# Mutating a minibinder against a Sporosarcina DUF2653 protein

The target is a DUF2653 domain-containing protein from Sporosarcina.

Target sequence: MEPLIISEQDIINSICLFMSHEKEIEPDEVEVELIYDDEAEMAFTAETCIQSETELIPTSKMIAALRLWIDLYTDLDGISAGIQLHFNENDGIYATVR

Starting binder sequence: MSEQERLAEKLRQLNSRALSVLIDFVLEVYERYRRGEFSPEGFEREMDRRFEAAGLNGRSLEILREVGSRVIAKVARLAQ

In silico complex, binder last:
Amino acid sequence: MEPLIISEQDIINSICLFMSHEKEIEPDEVEVELIYDDEAEMAFTAETCIQSETELIPTSKMIAALRLWIDLYTDLDGISAGIQLHFNENDGIYATVR
Amino acid sequence: MSEQERLAEKLRQLNSRALSVLIDFVLEVYERYRRGEFSPEGFEREMDRRFEAAGLNGRSLEILREVGSRVIAKVARLAQ
């Protein structure tokens, strides 16, 4: 049984979708940078930029965005999904879904 | 064309208002499930009420119902 892999770009897309809904704007108005820092309390975060204003997105909100994305775009169930974020130098940040 | 690609293509046809209505509904399903208040039949009725009240065109309404029903079905399987 192989896990589903969510690429860096699809993690970014999920955050764009989630934040566009929260801010009532179009998804293409949201710029996203994923952040990995293994020395931080939250190793995985994201920074959004909307009309030159930046906001830090905590891991919990990144996961919420991914659950929504999973339900909309896949046959998996976003609520029950075991989502885990990963980093490596070749692939960058990605997620696995069990 | 994969099912994931088919869903993505359909969701691209929604304007931001339609997409927001769908997202609001899905997030409500999550909250009610978490609180132990999930009822598949209740959500099917609520979905129909919300989507019709939004004044969306027929194609958007069709897409919302398809995706909304898929979400309800997935959560219903969890609740059993």

None of these binders has been made or tested, so every structure and binding effect here is a prediction.

Round 1. Q: What happens with p.Glu44Arg, in the binder's third helix?

A: Predicted binding is essentially unchanged. The mutation reverses a charge, but neither glutamate nor arginine keeps up a contact with the target from here. Elsewhere, binder Leu7 settles against target Tyr73, with no evident benefit. The starting design remains the current lead.

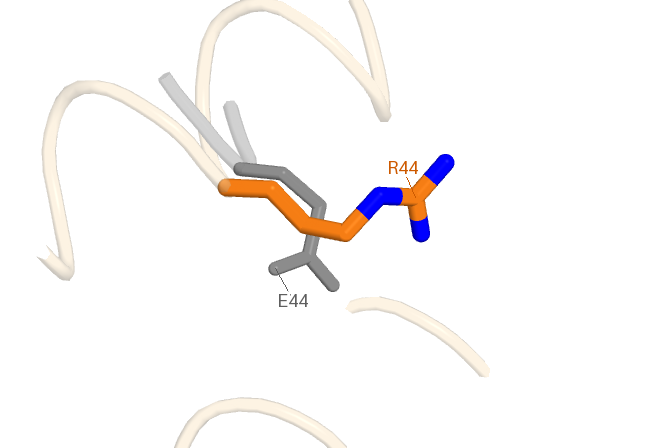
The site of p.Glu44Arg, with the old side chain in gray and the new one in orange; target residues, blue in close-ups, are too distant to be drawn here. Each close-up shows one of several predicted models, with close polar atoms joined by dashes; the description keeps to bonds found in a majority of the models.

Round 2. Q: How do p.Leu11Arg in helix 1 and p.Leu19Tyr in helix 2 fare together?

A: The calculation strongly disfavors the pair. In the current lead, binder Leu11 rests against target Leu72 and Tyr73, and binder Leu19 against target Leu17. The variant cannot be placed on the target with confidence. A charge at one greasy contact or a bulky ring at the other could plausibly do this, but their effects cannot be separated. Both leucines stay.

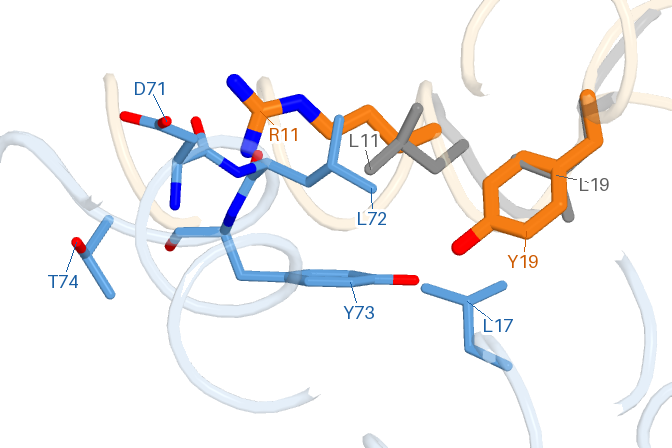
p.Leu11Arg and p.Leu19Tyr laid onto the earlier design's pose, with target Leu17, Asp71, Leu72, Tyr73 and Thr74.

Round 3. Q: What does p.Glu52Arg do in helix 3?

A: The calculation has no real preference. Like position 44, binder position 52 makes no lasting contact with the target before or after the mutation, which probably explains why its charge matters so little. The mutation is not kept.

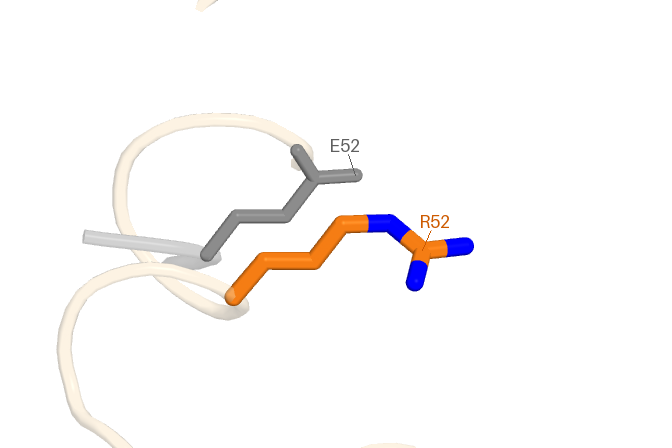
The site of p.Glu52Arg, with no target residue near enough to draw.

Round 4. Q: What comes of combining p.Glu3Asp in helix 1 with p.Arg70Leu in helix 4?

A: This is predicted to weaken binding severely, and no reliable bound arrangement emerges. Binder Glu3 has no persistent partner on the target, whereas binder Arg70 forms a salt bridge with Asp75 in a target loop. Leucine cannot pair with a carboxylate, making it the likelier culprit, although the shorter acid at position 3 may contribute. Neither mutation is carried forward.

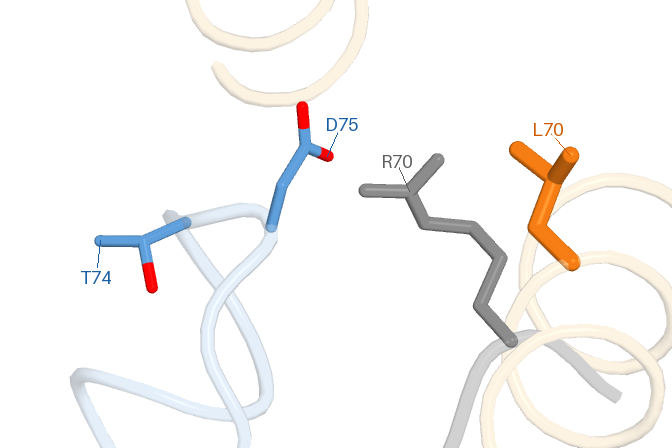
p.Arg70Leu beside target Thr74 and Asp75.

Round 5. Q: How does the binder respond to p.Val71Phe in helix 4?

A: The mutation is predicted to impair binding. Binder Val71 only grazes target Asp71, and the larger phenylalanine presses against it. More contact need not be better contact: the ring may shield a charged group from water while offering no good hydrogen bond in return. Valine stays.

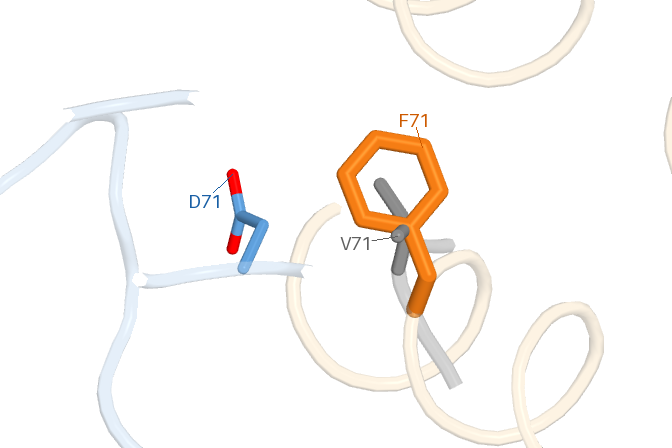
p.Val71Phe next to target Asp71.

Round 6. Q: What about p.Glu3Ile, near the start of helix 1?

A: It is favored by the calculation. Where glutamate has no stable contact, isoleucine lies against target Asp75. One turn along, binder Leu7 now meets target Tyr73 and Thr74. A reasonable inference is that removing a negative charge near an acidic loop lets this end of the helix sit more snugly. The variant becomes the current lead, and later rounds carry Ile3.

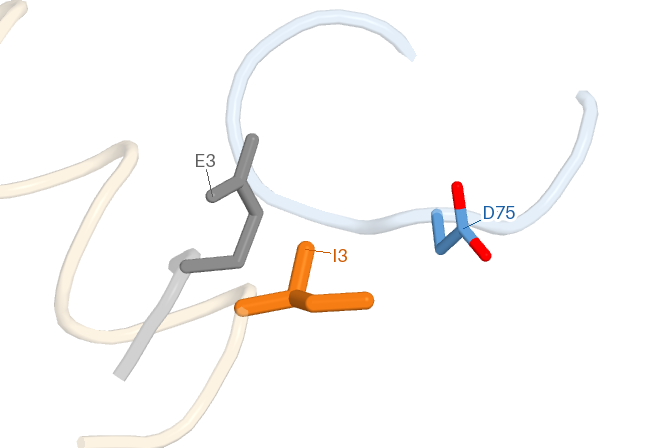
p.Glu3Ile alongside target Asp75.

Round 7. Q: What is the effect of p.Gln4Asp, at the next position in helix 1?

A: Binding is predicted to weaken. In the current lead, binder Gln4 brushes target Leu4, Asp10, Trp69 and Tyr73. Asp4 makes a backbone-to-backbone hydrogen bond with target Tyr73, but brings its negative charge close to target Asp75. Binder Ile3 trades target Asp75 for Trp69, and binder Leu7 loses target Tyr73 and Thr74. Repulsion between the acids may be shifting the helix. Gln4 is retained.

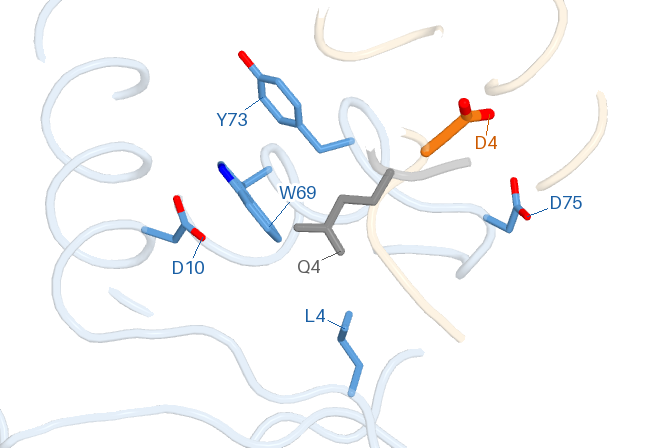
p.Gln4Asp with target Leu4, Asp10, Trp69, Tyr73 and Asp75.

Round 8. Q: How does p.Leu78Arg, near the end of helix 4, turn out?

A: The calculation disfavors it. Binder Leu78 sits against target Asp77, Ile79 and Ser80. Arginine still reaches the last two, and adds a salt bridge to Asp77 and a hydrogen bond to Ser80, so the contacts alone do not explain the result. Perhaps those polar bonds fail to repay the cost of taking a flexible, charged side chain out of water. The current lead keeps its leucine.

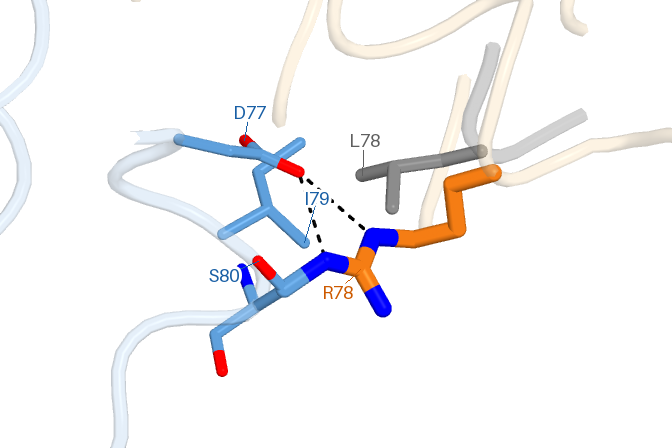
p.Leu78Arg with target Asp77, Ile79 and Ser80.

Round 9. Q: What follows from p.Ile23Met and p.Asp24Thr, neighbors in helix 2?

A: Together they are predicted to impair binding. Methionine touches the same target residues as isoleucine: Leu17, His21 and Leu68. At binder position 24, aspartate leans on target His21 and threonine hydrogen-bonds to it. Nothing in these contacts clearly accounts for the setback. Methionine's flexibility or threonine's modest helix propensity could be involved, but neither is tested alone. Both mutations are dropped.

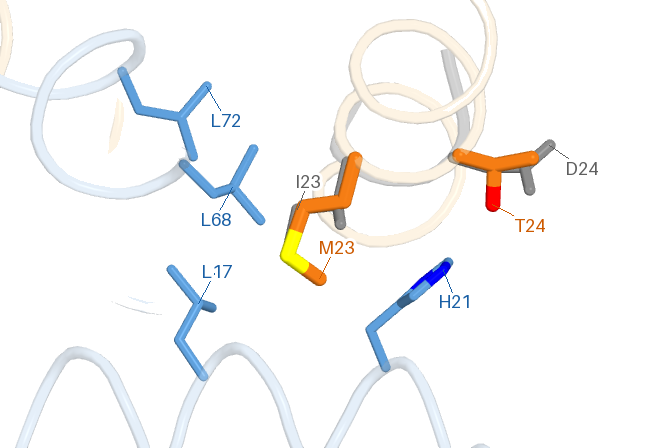
p.Ile23Met and p.Asp24Thr with target Leu17, His21, Leu68 and Leu72.

Round 10. Q: What does the calculation make of p.Tyr33Arg, farther along helix 2?

A: It predicts much weaker binding. The ring of binder Tyr33 lies against target Ile79, while arginine gives up that contact and only skims target Asp77. The losses spread: binder Ile3 leaves target Asp75, binder Val26 leaves target Leu68, and binder Tyr30 loses its hydrogen bond to the backbone of target Arg67. This suggests that the ring helps seat the whole binder. Tyr33 stays.

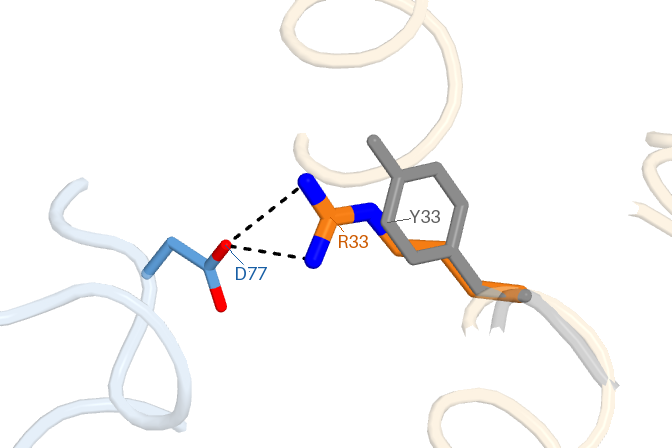
p.Tyr33Arg and target Asp77, with the old binder laid onto the new pose.

Round 11. Q: How do p.Leu11Val in helix 1 and p.Val75Ile in helix 4 work out?

A: The combination is heavily disfavored by the calculation. The shorter valine at binder position 11 keeps target Tyr73 but no longer reaches Leu72. Binder position 75 touches target Ile79 with either side chain. Meanwhile, binder Leu7 loses target Tyr73 and Thr74, and binder Lys74 loses its hydrogen bond to the backbone of target Asp71. Too little reach at 11 is a plausible cause, though extra bulk at 75 cannot be excluded. The current lead stands.

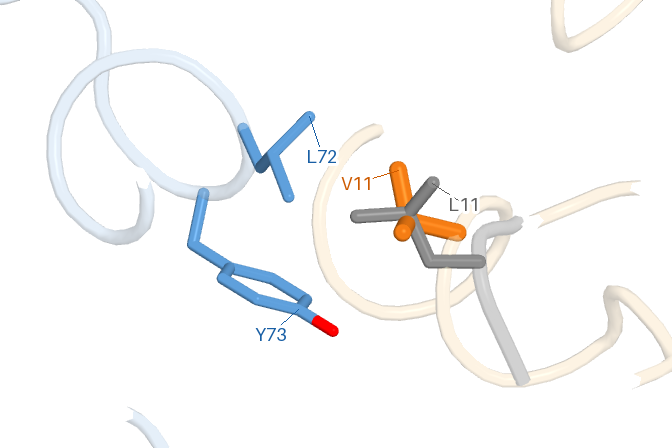
p.Leu11Val beside target Leu72 and Tyr73.

Round 12. Q: What happens when p.Tyr30Arg in helix 2 is paired with p.Leu64Met in helix 4?

A: Predicted binding stays about level. Binder Tyr30 hydrogen-bonds to target Asp71 and the backbone of Arg67, and nestles against Asp71 and Ile79. Arginine keeps Ile79 and forms a salt bridge with Asp71, but also lies against the like-charged target Arg67, so attraction and repulsion may cancel. Binder position 64 has no regular target contact either way, while binder Val67 picks up target Leu72. Neither mutation is adopted.

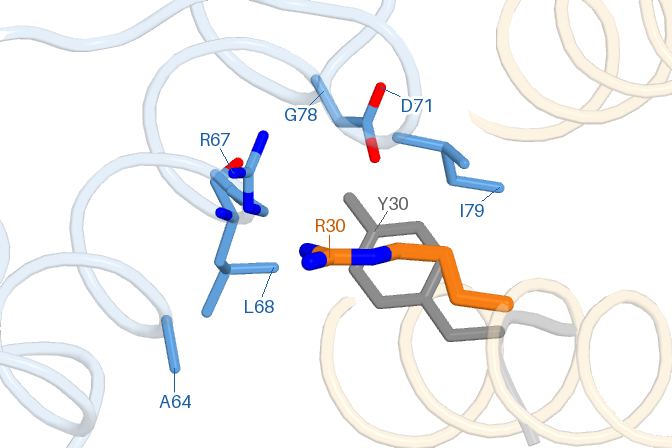
p.Tyr30Arg among target Ala64, Arg67, Leu68, Asp71, Gly78 and Ile79.

Round 13. Q: What is the result of p.Leu11Met in helix 1 with p.Leu27Phe in helix 2?

A: The pair is predicted to strengthen binding. Methionine preserves leucine's contacts with target Leu72 and Tyr73. Binder Leu27 hardly reaches target His21, whereas phenylalanine fits against Phe18, His21 and Leu68. Binder Val67 gains target Leu72, though binder Ala8, Ile23 and Asp24 lose close packing with target Tyr73, Leu68 and His21, respectively. Filling a largely hydrophobic patch with a ring is an appealing explanation, but the two mutations share the credit. Both join Ile3 in the current lead.

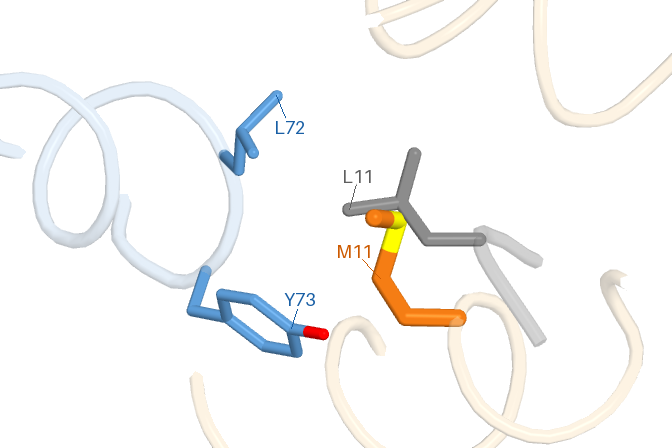
p.Leu11Met beside target Leu72 and Tyr73.

Round 14. Q: How does the current lead take p.Val26Ile in helix 2 together with p.Val71Phe in helix 4?

A: Binding is predicted to weaken sharply. Isoleucine at binder position 26 adds target Leu72 to the existing Leu68 contact. Binder Val71 already rests on target Asp71 in this background, so phenylalanine gains no new partner. Three contacts disappear: binder Tyr33 with target Ile79, binder Val67 with target Leu72, and binder Lys74 with target Asp75. Round 5 casts suspicion on Phe71, which may wedge the surfaces apart. Both valines remain.

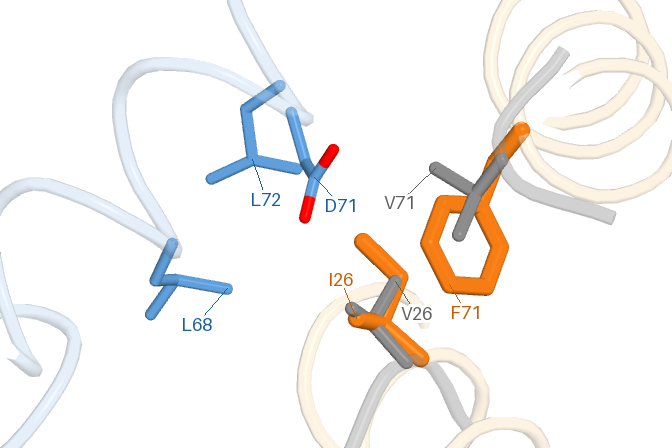
p.Val26Ile and p.Val71Phe with target Leu68, Asp71 and Leu72.

Round 15. Q: What does p.Leu22Met do in helix 2?

A: It is disfavored by the calculation. Both side chains meet target Leu72, so the contacts offer no clear reason. Branched leucine may fit this spot more closely, or cost less to hold still than methionine. The same substitution is part of a favored pair in round 13, a reminder that each site needs judging separately. Leu22 stays.

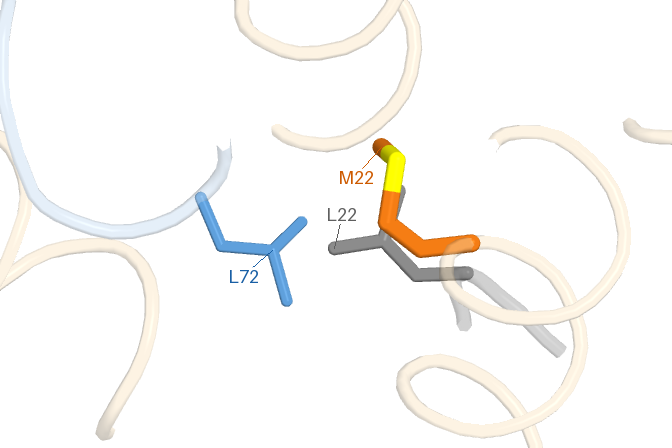
p.Leu22Met against target Leu72.

Round 16. Q: What comes of p.Val26Ile in helix 2 combined with p.Glu44Arg in helix 3?

A: The pair neither improves nor impairs predicted binding appreciably. Binder Ile26 again extends from target Leu68 to Leu72, and position 44 still has no enduring partner. Binder Ala8 and Ile23 regain target Tyr73 and Leu68, respectively, while binder Val67 loses target Leu72 and binder Arg70 loses its salt bridge to target Asp75. Since Ile26 is tolerated here, Phe71 looks more likely to be the main problem in round 14. The current lead is unchanged.

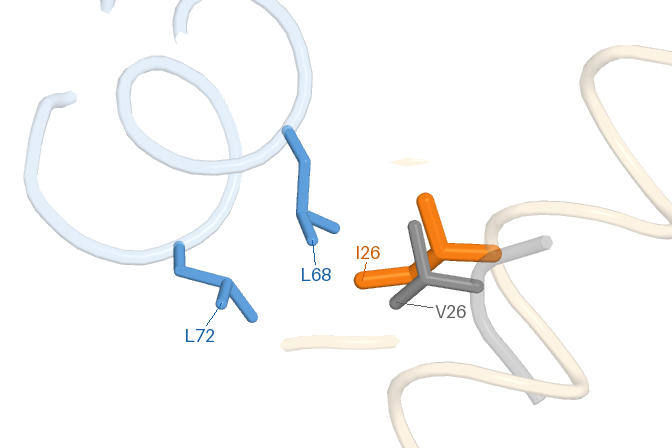
p.Val26Ile with target Leu68 and Leu72.

The best design overall comes from round 13 and carries p.Glu3Ile, p.Leu11Met and p.Leu27Phe. The calculation favors it strongly over the start and models its interface with confidence.

Final binder sequence: MSIQERLAEKMRQLNSRALSVLIDFVFEVYERYRRGEFSPEGFEREMDRRFEAAGLNGRSLEILREVGSRVIAKVARLAQ

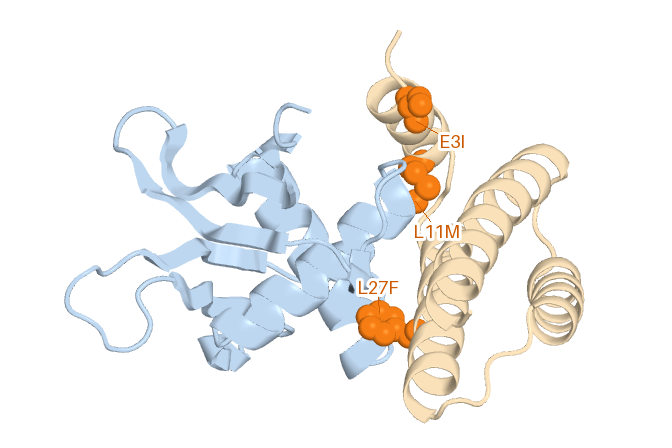
The final complex, with the target in pale blue, the binder in pale orange and the side chains that differ from the start as orange spheres.

So what does this target want? The predictions favor hydrophobic cover for target Leu17, Phe18, Leu68, Leu72 and Tyr73, supplied by binder Leu7, Met11, Leu19, Leu22, Ile23, Val26, Phe27 and Val67. The preferred pairing is a long nonpolar side chain at binder position 11 with an aromatic ring at 27, alongside leucine at 22. Target Ile79 is best met by binder Tyr33 and Leu78, with Tyr30 spanning target Ile79 and Asp71.

Around the target's acidic stretch from Asp71 to Asp77, the favored design keeps binder Arg70 paired with target Asp75. It also keeps binder Lys74, never mutated here, which forms a salt bridge with target Asp71 and hydrogen-bonds to the backbone of target Asp71, Thr74 and Leu76. The binder's first helix does better in the predictions with uncharged residues at positions 3 and 4.

The calculation argues against acids at those two positions, a bulky ring at binder position 71, and arginine at 33 or 78, even where it makes a new salt bridge. Charge reversals at binder positions 44 and 52, away from the interface, are predicted to make little difference.